# Side-chain substitutions in a nanobody designed against a Ruficoccus Hpt domain

A histidine on the face of a helix is the most distinctive residue of the site examined here, on an Hpt domain-containing protein from Ruficoccus. Hpt domains typically use a histidine to relay phosphoryl groups between signalling proteins.

Target sequence: MSDQLIAQESALFSLSPELELLDQEQIDLLTEASESDPAFMREIVDTFRGESGSKLEQIATSAAAHDPSALRPGIHFIAGSAANTGLLRLSELCRRIEEQIDGGVFTAYDAVPALVRFEHDRALEAIERKIG

Starting nanobody sequence: QVQLQESGGGLVQAGGSLRLSCAASGSRFILFSMGWYRQAPGKEREQVAGITILGRTNYADSVKGRFTISRDNDTVYLQMNSLKPEDTAVYYCAATLFGGFDEDDENFYWGQGTQVTVSS

Here is the predicted structure of the unmutated complex.
């Protein structure tokens, strides 16, 4: 995905190019919880990867069908689960997509699958580097 | 196959206390946010209390200072003190994987409910 295409598609959802990938405050809280249960952070990240990967396929199918009611559940799941995992930028992207769907004027279907996958993959890369 | 089973409901006089429990099975519940909801006759279901995977709690204004939510691995509790007739409702346990307390989430699971009746 080219840098120009990413910037164009991010602008469709008013996603600031300066928005950080990670929510450091949330990650600090998760890291503190992992001190008493060392597997906790790994379980969160691994479960998010599995569940969000399934949602990406659902999102691609629903967006290709231009079906907002089929698209919304997967977007909503990633928005919430990314926020809980500390994946700030991915969560904010999905929240803004969801807002446009709920606003009833959504037409940006073709941008959604590639942009969400791009932000999803780099969010996972960033969190894996942080905890690795 | 997430299953939630409430217990602890019943009849109690105003000013009394009850403790609700919700046993969860079929998944790793440490990864779930848990909550309690209630529905009085003729009213919409409302969130009473919630507890996140990190243990942060939230409460409806009508129960703050009287109700306390807590959890251990597979069980969530609601300690209800200073009960009022207005607290009479069916109380539901709820769970969502990672999520907040958004009832529209397809990973949102409900218990069957337990009746709480507060007599004057």

All structures were predicted, and every outcome was calculated from the modelled interface rather than measured. Residues are numbered sequentially along each chain, not by an antibody scheme. Each variant was compared with its parent, the best design at that point.

## Leu31Ser

Leu31, in the binder's CDR1, lay against target Ile44 and Thr47 and was replaced by serine. The substitution was predicted to be harmful and was dropped. No reliable pose emerged, but a small polar side chain probably could not cover this largely nonpolar patch.

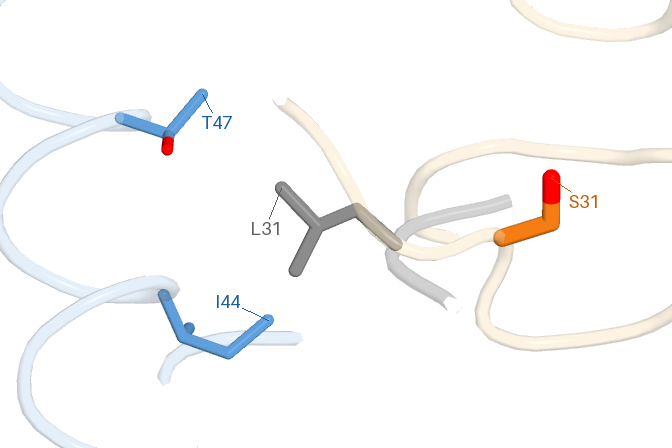
Leu31Ser beside target Ile44 and Thr47, with the old side chain in gray, the new one in orange and target residues in blue. Here and below, any dashes link polar atoms that lie close in one sampled model; the discussion ignores those that don't recur across predictions.

## Ile30Trp/Asp105Tyr

Aromatic residues replaced Ile30 in CDR1, which rested on target Phe40, and Asp105 in CDR3, which rested on target His76. The calculation disfavored the pair, and the parent was kept. The binder could not be placed with confidence; either ring may have been too bulky.

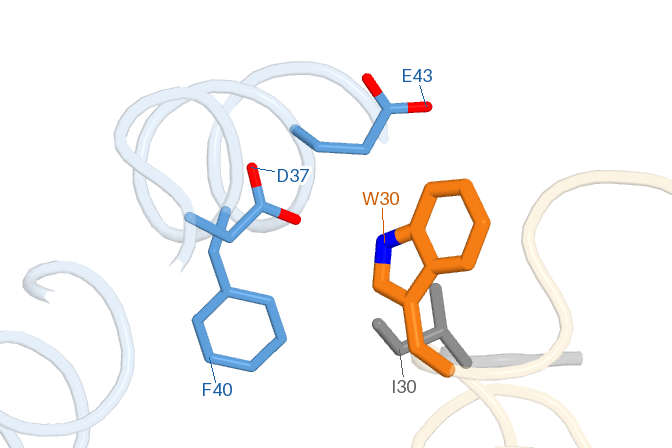
Ile30Trp with target Asp37, Phe40 and Glu43.

## Phe98Leu

Phe98 in CDR3 sat among target Ile44, Thr47, Phe48 and Ser81, with a backbone hydrogen bond to Asn84. With leucine in its place, the variant was predicted to bind more tightly and became the parent. Leucine kept all these contacts, so they do not explain the gain, although a smaller aliphatic group may fit more easily between the helices.

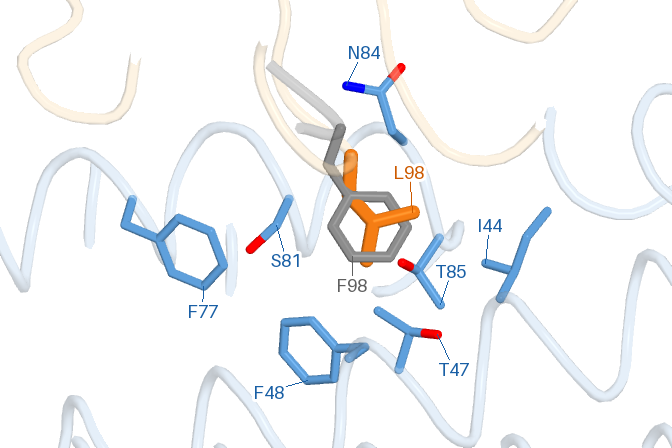
Phe98Leu among target Ile44, Thr47, Phe48, Ser81 and Asn84.

## Asn107Asp

Asn107 in CDR3, which leaned on target Phe77, was changed to aspartate. The substitution was predicted to be harmless but offered no advantage, and was not retained. Aspartate instead met target His76 and hydrogen-bonded to it, apparently trading one contact for another of similar worth.

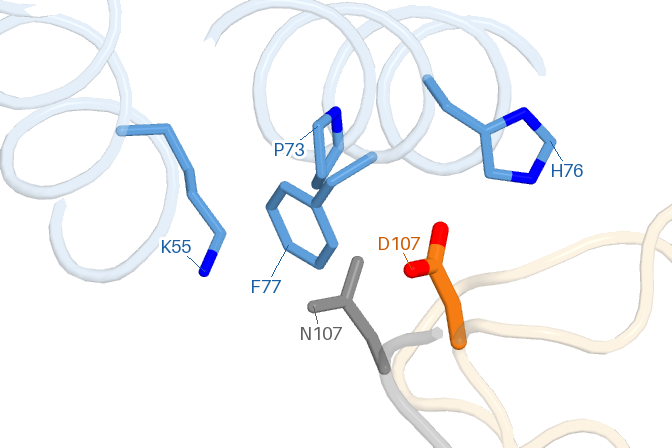
Asn107Asp with target Lys55, Pro73, His76 and Phe77.

## Leu97Lys/Leu98Phe

Lysine replaced Leu97, which contacted target Thr47 and Glu51, while Leu98 reverted to phenylalanine in the pocket beside target Phe48. The modelled interface deteriorated sharply, and both leucines stayed. No dependable pose was obtained. The reversion undid an earlier gain, and any attraction between lysine and Glu51 evidently failed to compensate.

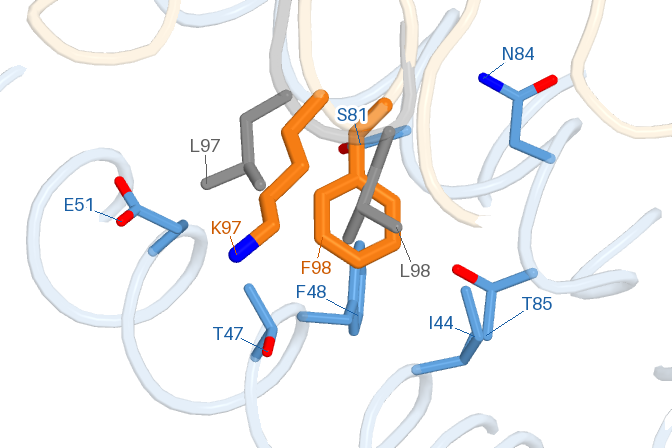
Leu97Lys/Leu98Phe with target Ile44, Thr47, Phe48 and Glu51.

## Leu54Met/Arg56Leu/Asp105Arg/Glu106Arg

In CDR2, Leu54 covered target Leu29, Leu30 and Phe40, and Arg56 grazed target Gln26 and Leu29. In CDR3, Asp105 brushed target His76, and Glu106 lay on target Pro73. Replacing all four was predicted to be severely damaging, and the variant was discarded without a credible pose. Two charge reversals near target Lys55 and Arg72 could have caused repulsion, but the CDR2 changes may also have contributed.

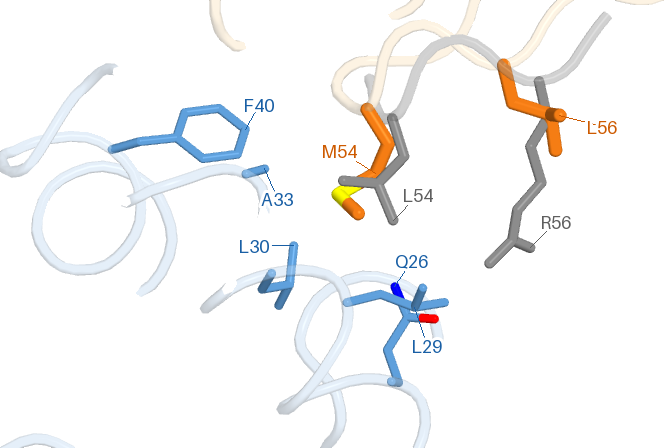
Leu54Met/Arg56Leu with target Gln26, Leu29, Leu30 and Phe40.

## Leu31Val/Glu106Asp

This variant shortened both Leu31, which touched target Glu43, Ile44 and Thr47, and Glu106, which touched target Pro73. It was strongly disfavored by the calculation and set aside. Its placement was uncertain, but because both substitutions preserved chemical character, lost reach or altered shape seemed the likeliest cause.

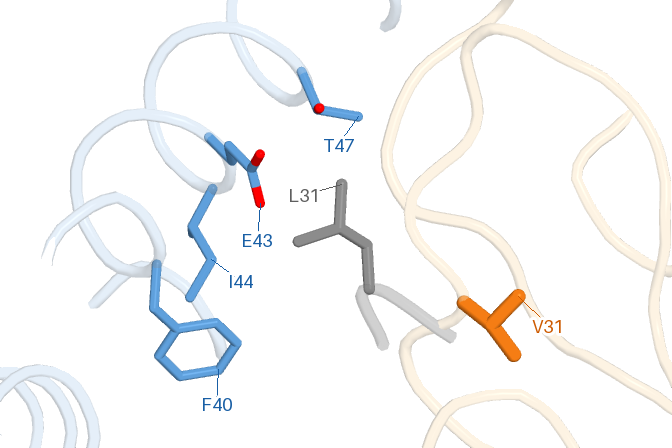
Leu31Val, with the variant laid onto the parent's pose, beside target Phe40, Glu43, Ile44 and Thr47.

## Leu97His

Leu97 in CDR3, lying against target Thr47 and Glu51, was next changed alone, to histidine. Binding was predicted to be much weaker, so leucine remained. No trustworthy complex was produced. Together with the lysine variant, this suggested that the position needs a nonpolar side chain despite the neighbouring carboxylate.

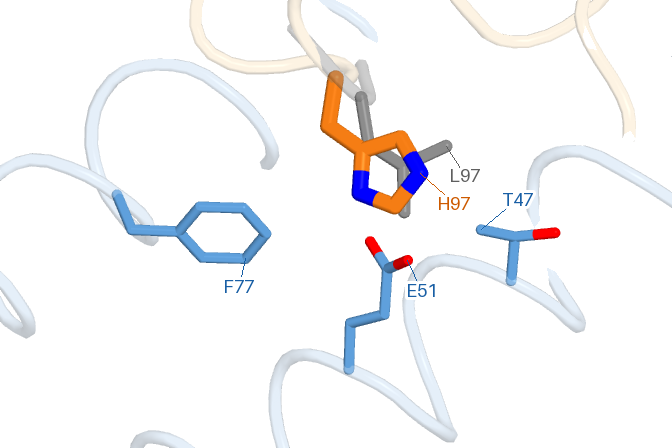
Leu97His with target Thr47, Glu51 and Phe77.

## Leu31Arg/Leu98Asp

Charges were introduced at Leu31, which lay along target Glu43, Ile44 and Thr47, and at Leu98, which reached target Ile44, Thr47, Phe48 and Ser81. The combination was predicted to be very harmful and was rejected. The model settled on no convincing pose. Burying aspartate in a largely nonpolar pocket would be costly, although its effect could not be separated from that of the arginine.

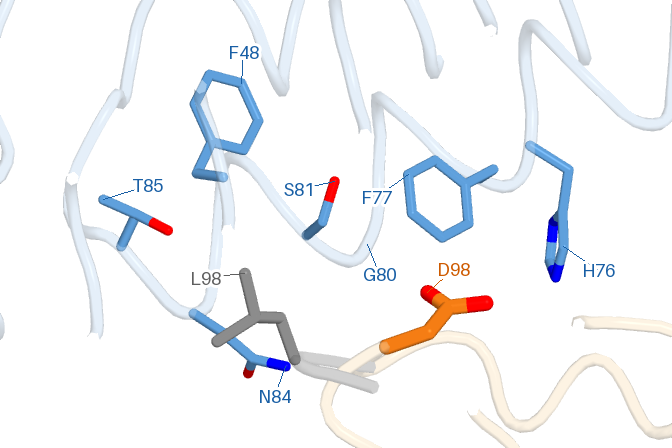
Leu98Asp with target Phe48, Phe77, Ser81 and Asn84.

## Asp102Lys

Asp102 in the binder's CDR3, in contact with target His76, was changed to lysine. The charge reversal was predicted to be tolerated, without benefit, and the parent stood. Lysine found no lasting partner, which implied that the original contact contributed little.

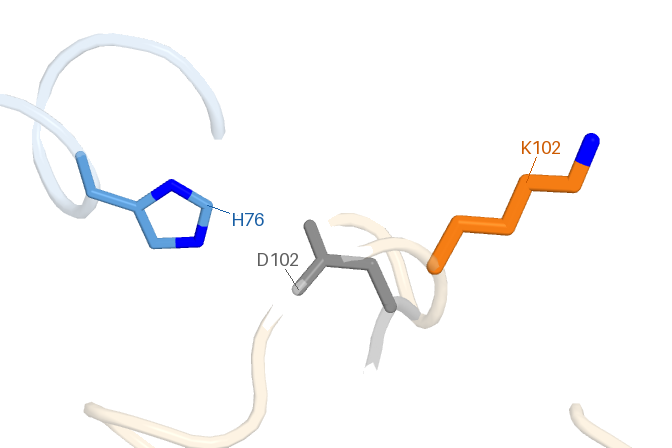
Asp102Lys beside target His76.

## Ser33Asn/Gly100Asp

Ser33 in CDR1 had no stable contact with the target, and Gly100 in CDR3 only skimmed target Asn84. With asparagine and aspartate in their respective places, the modelled interface improved, and both were carried forward. Asn33 lightly touched Asn84, while Asp100 settled against target His76. Wider coverage of this helix may have helped, but neither substitution was tested alone.

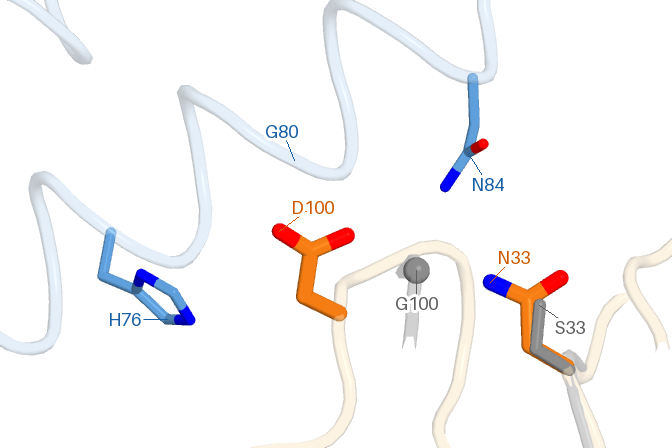
Ser33Asn/Gly100Asp with target His76, Gly80 and Asn84.

## Leu31Tyr/Leu54Phe/Glu106Arg/Asn107Tyr

In the new parent, Leu31 contacted target Phe40, Glu43, Ile44 and Thr47, and Leu54 contacted target Leu29 and Leu30. Glu106 formed a salt bridge with target Lys55 while lying near the like-charged Glu51, to which binder Asn107 hydrogen-bonded. Substituting all four was heavily disfavored by the calculation, and none was kept.

The binder adopted a different pose. Tyr31 met target Thr47, Phe48, Glu51, Phe77 and Ser81, with a backbone hydrogen bond to Asn84, taking over much of the site of binder Leu98. Phe54 spread over target Leu29, Leu30, Ala33 and Phe40, and Tyr107 reached target His76, while Arg106 made only glancing contacts around target Arg72. The larger side chains may have been incompatible with the original arrangement.

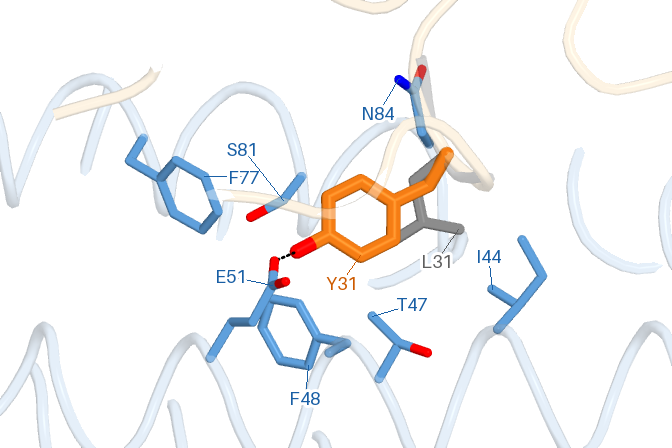
Leu31Tyr, with the parent laid onto the new pose, among target Thr47, Phe48, Glu51, Phe77 and Ser81.

## Asp100Tyr

Tyrosine replaced Asp100, which rested on target His76. Predicted binding was essentially unchanged, and aspartate was retained. The ring extended across target His76, Ala79 and Gly80, suggesting that neither negative charge nor extra contact area was decisive here.

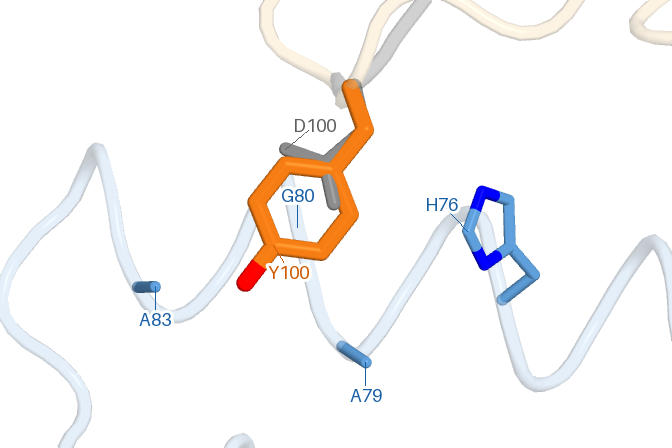
Asp100Tyr with target His76, Ala79, Gly80 and Ala83.

## Ile30Arg/Thr52Asp/Asn107Asp/Phe108Ile

Ile30 lay on target Phe40 and Asn107 hydrogen-bonded to target Glu51, whereas Thr52 in CDR2 and Phe108 in CDR3 made no persistent contact. The four substitutions together were predicted to be advantageous, and this variant became the parent.

Arg30 kept the Phe40 contact and added salt bridges to target Asp37 and Glu43. Asp107 paired with target Lys55, while Asp52 and Ile108 still had no steady partner. Elsewhere, binder Arg28 lost its contact with Glu43, binder Asp105 lost its bridge to Lys55, and binder Glu106 no longer crowded Glu51. Binder Asp102 gained a bridge to target Arg72 but approached the like-charged Glu98. Arginine plausibly suits an aromatic residue flanked by acids, since it offers both a hydrocarbon stem and a positive tip, but the gain could be assigned only to the whole set.

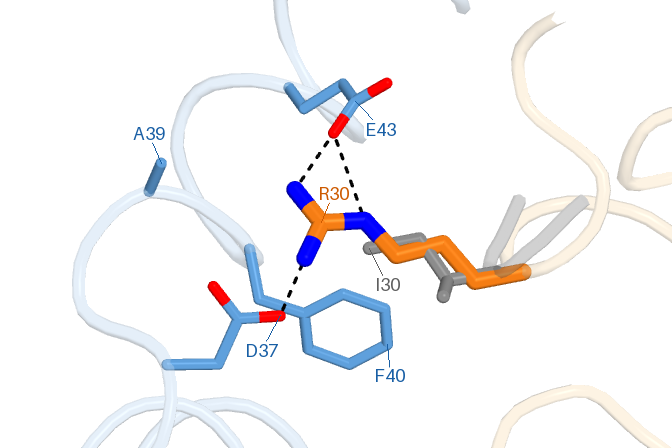
Ile30Arg with target Asp37, Ala39, Phe40 and Glu43.

## Phe101Leu

Phe101 in CDR3, in marginal contact with target His76, was changed to leucine. This was predicted to be helpful and was adopted. Leucine itself had no consistent contact, but binder Asp104 now lay against His76. Binder Asp102 lost its packing on that histidine, its bridge to target Arg72 and its unfavorable proximity to target Glu98. The benefit was therefore probably indirect, arising from a rearranged loop.

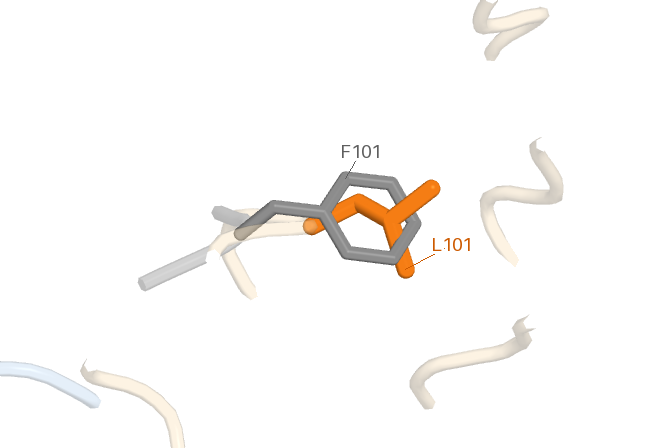
Phe101Leu, with no target residue close enough to be drawn.

## Asn33Val

Valine replaced Asn33, which just reached target Asn84. The calculation was indifferent to the change, so asparagine stayed. Valine made the same faint contact, suggesting that the amide was not essential.

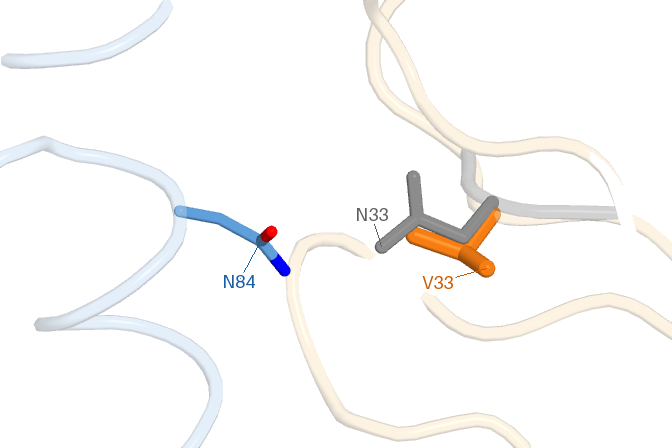
Asn33Val beside target Asn84.

## Arg56Lys

Arg56 in CDR2, hydrogen-bonded to target Gln26, was shortened to lysine. The substitution was predicted to be neutral and was not taken forward. Lysine made no stable contact, and binder Leu31 lost touch with target Ile44. The hydrogen bond apparently mattered little.

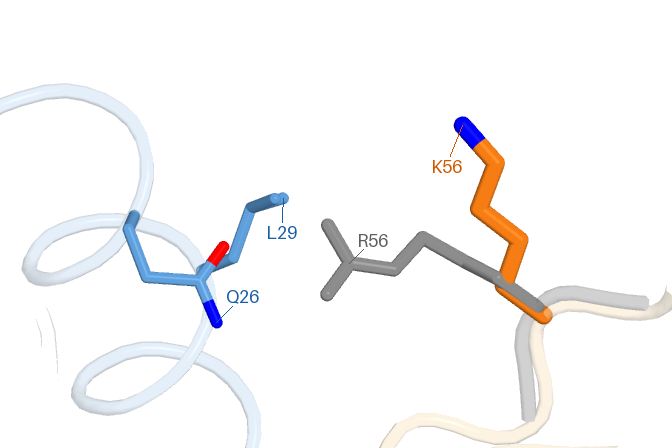
Arg56Lys with target Gln26 and Leu29.

## Arg56Lys/Thr96Ile

Lysine again replaced Arg56, the partner of target Gln26, this time with isoleucine at Thr96, a CDR3 residue lacking any regular contact. The modelled interface neither improved nor deteriorated, and the parent was retained. Neither new residue engaged the target steadily. Binder Asp104 left target Arg72 and His76; binder Asp102 and Asp105 came to rest on His76, the former losing its hydrogen bond; and binder Asp100 gained a hydrogen bond to target Asn84. This acidic stretch seemed to have several comparable arrangements.

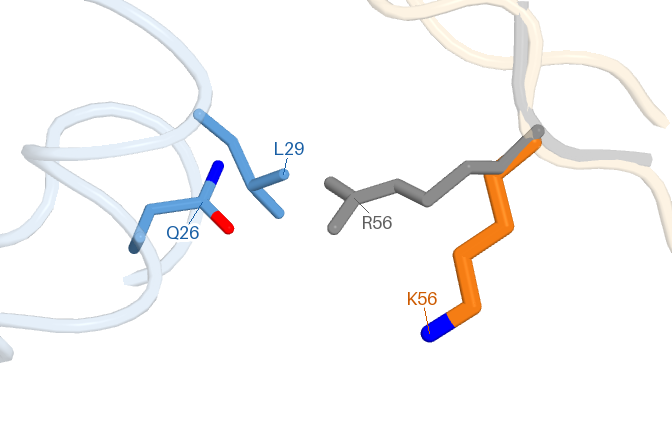
Arg56Lys in the double variant, with target Gln26 and Leu29.

## The resulting design and the preferences of the site

The best design was the Phe101Leu variant, which was predicted to bind far more tightly than the starting nanobody and had a confidently modelled interface. It carried Ile30Arg/Ser33Asn/Thr52Asp/Phe98Leu/Gly100Asp/Phe101Leu/Asn107Asp/Phe108Ile.

Final sequence: QVQLQESGGGLVQAGGSLRLSCAASGSRFRLFNMGWYRQAPGKEREQVAGIDILGRTNYADSVKGRFTISRDNDTVYLQMNSLKPEDTAVYYCAATLLGDLDEDDEDIYWGQGTQVTVSS

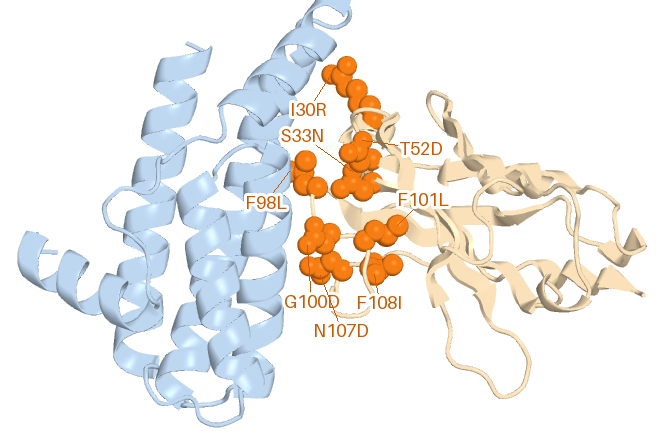
The final complex, with the target in pale blue, the binder in pale orange and side chains that differ from the start as orange spheres.

The predictions favor an aliphatic core: binder Leu31 on target Phe40, Ile44 and Thr47, Leu97 on target Thr47 and Glu51, and Leu98 beside target Phe48 and Ser81. Binder Ile53 and Leu54 extend this surface from target Phe40 to Leu29 and Leu30, while positions 98 and 99 make backbone hydrogen bonds to target Asn84.

Around the core, the favored design matches the target's charges. Binder Arg30 faces target Asp37 and Glu43, and binder Asp100, Asp104 and Asp107 pair with target Arg95, Arg72 and Lys55, respectively. Individual peripheral contacts appear less critical, since binder positions 33, 56, 100 and 102 each tolerated a replacement.

The predictions argue against polar or charged replacements for the core leucines, and prefer leucine to phenylalanine at binder positions 98 and 101. Aromatic residues at positions 30, 31 and 54, arginines at 105 and 106, and shortened side chains at 31 and 106 were also disfavored, although that evidence came mostly from combined substitutions.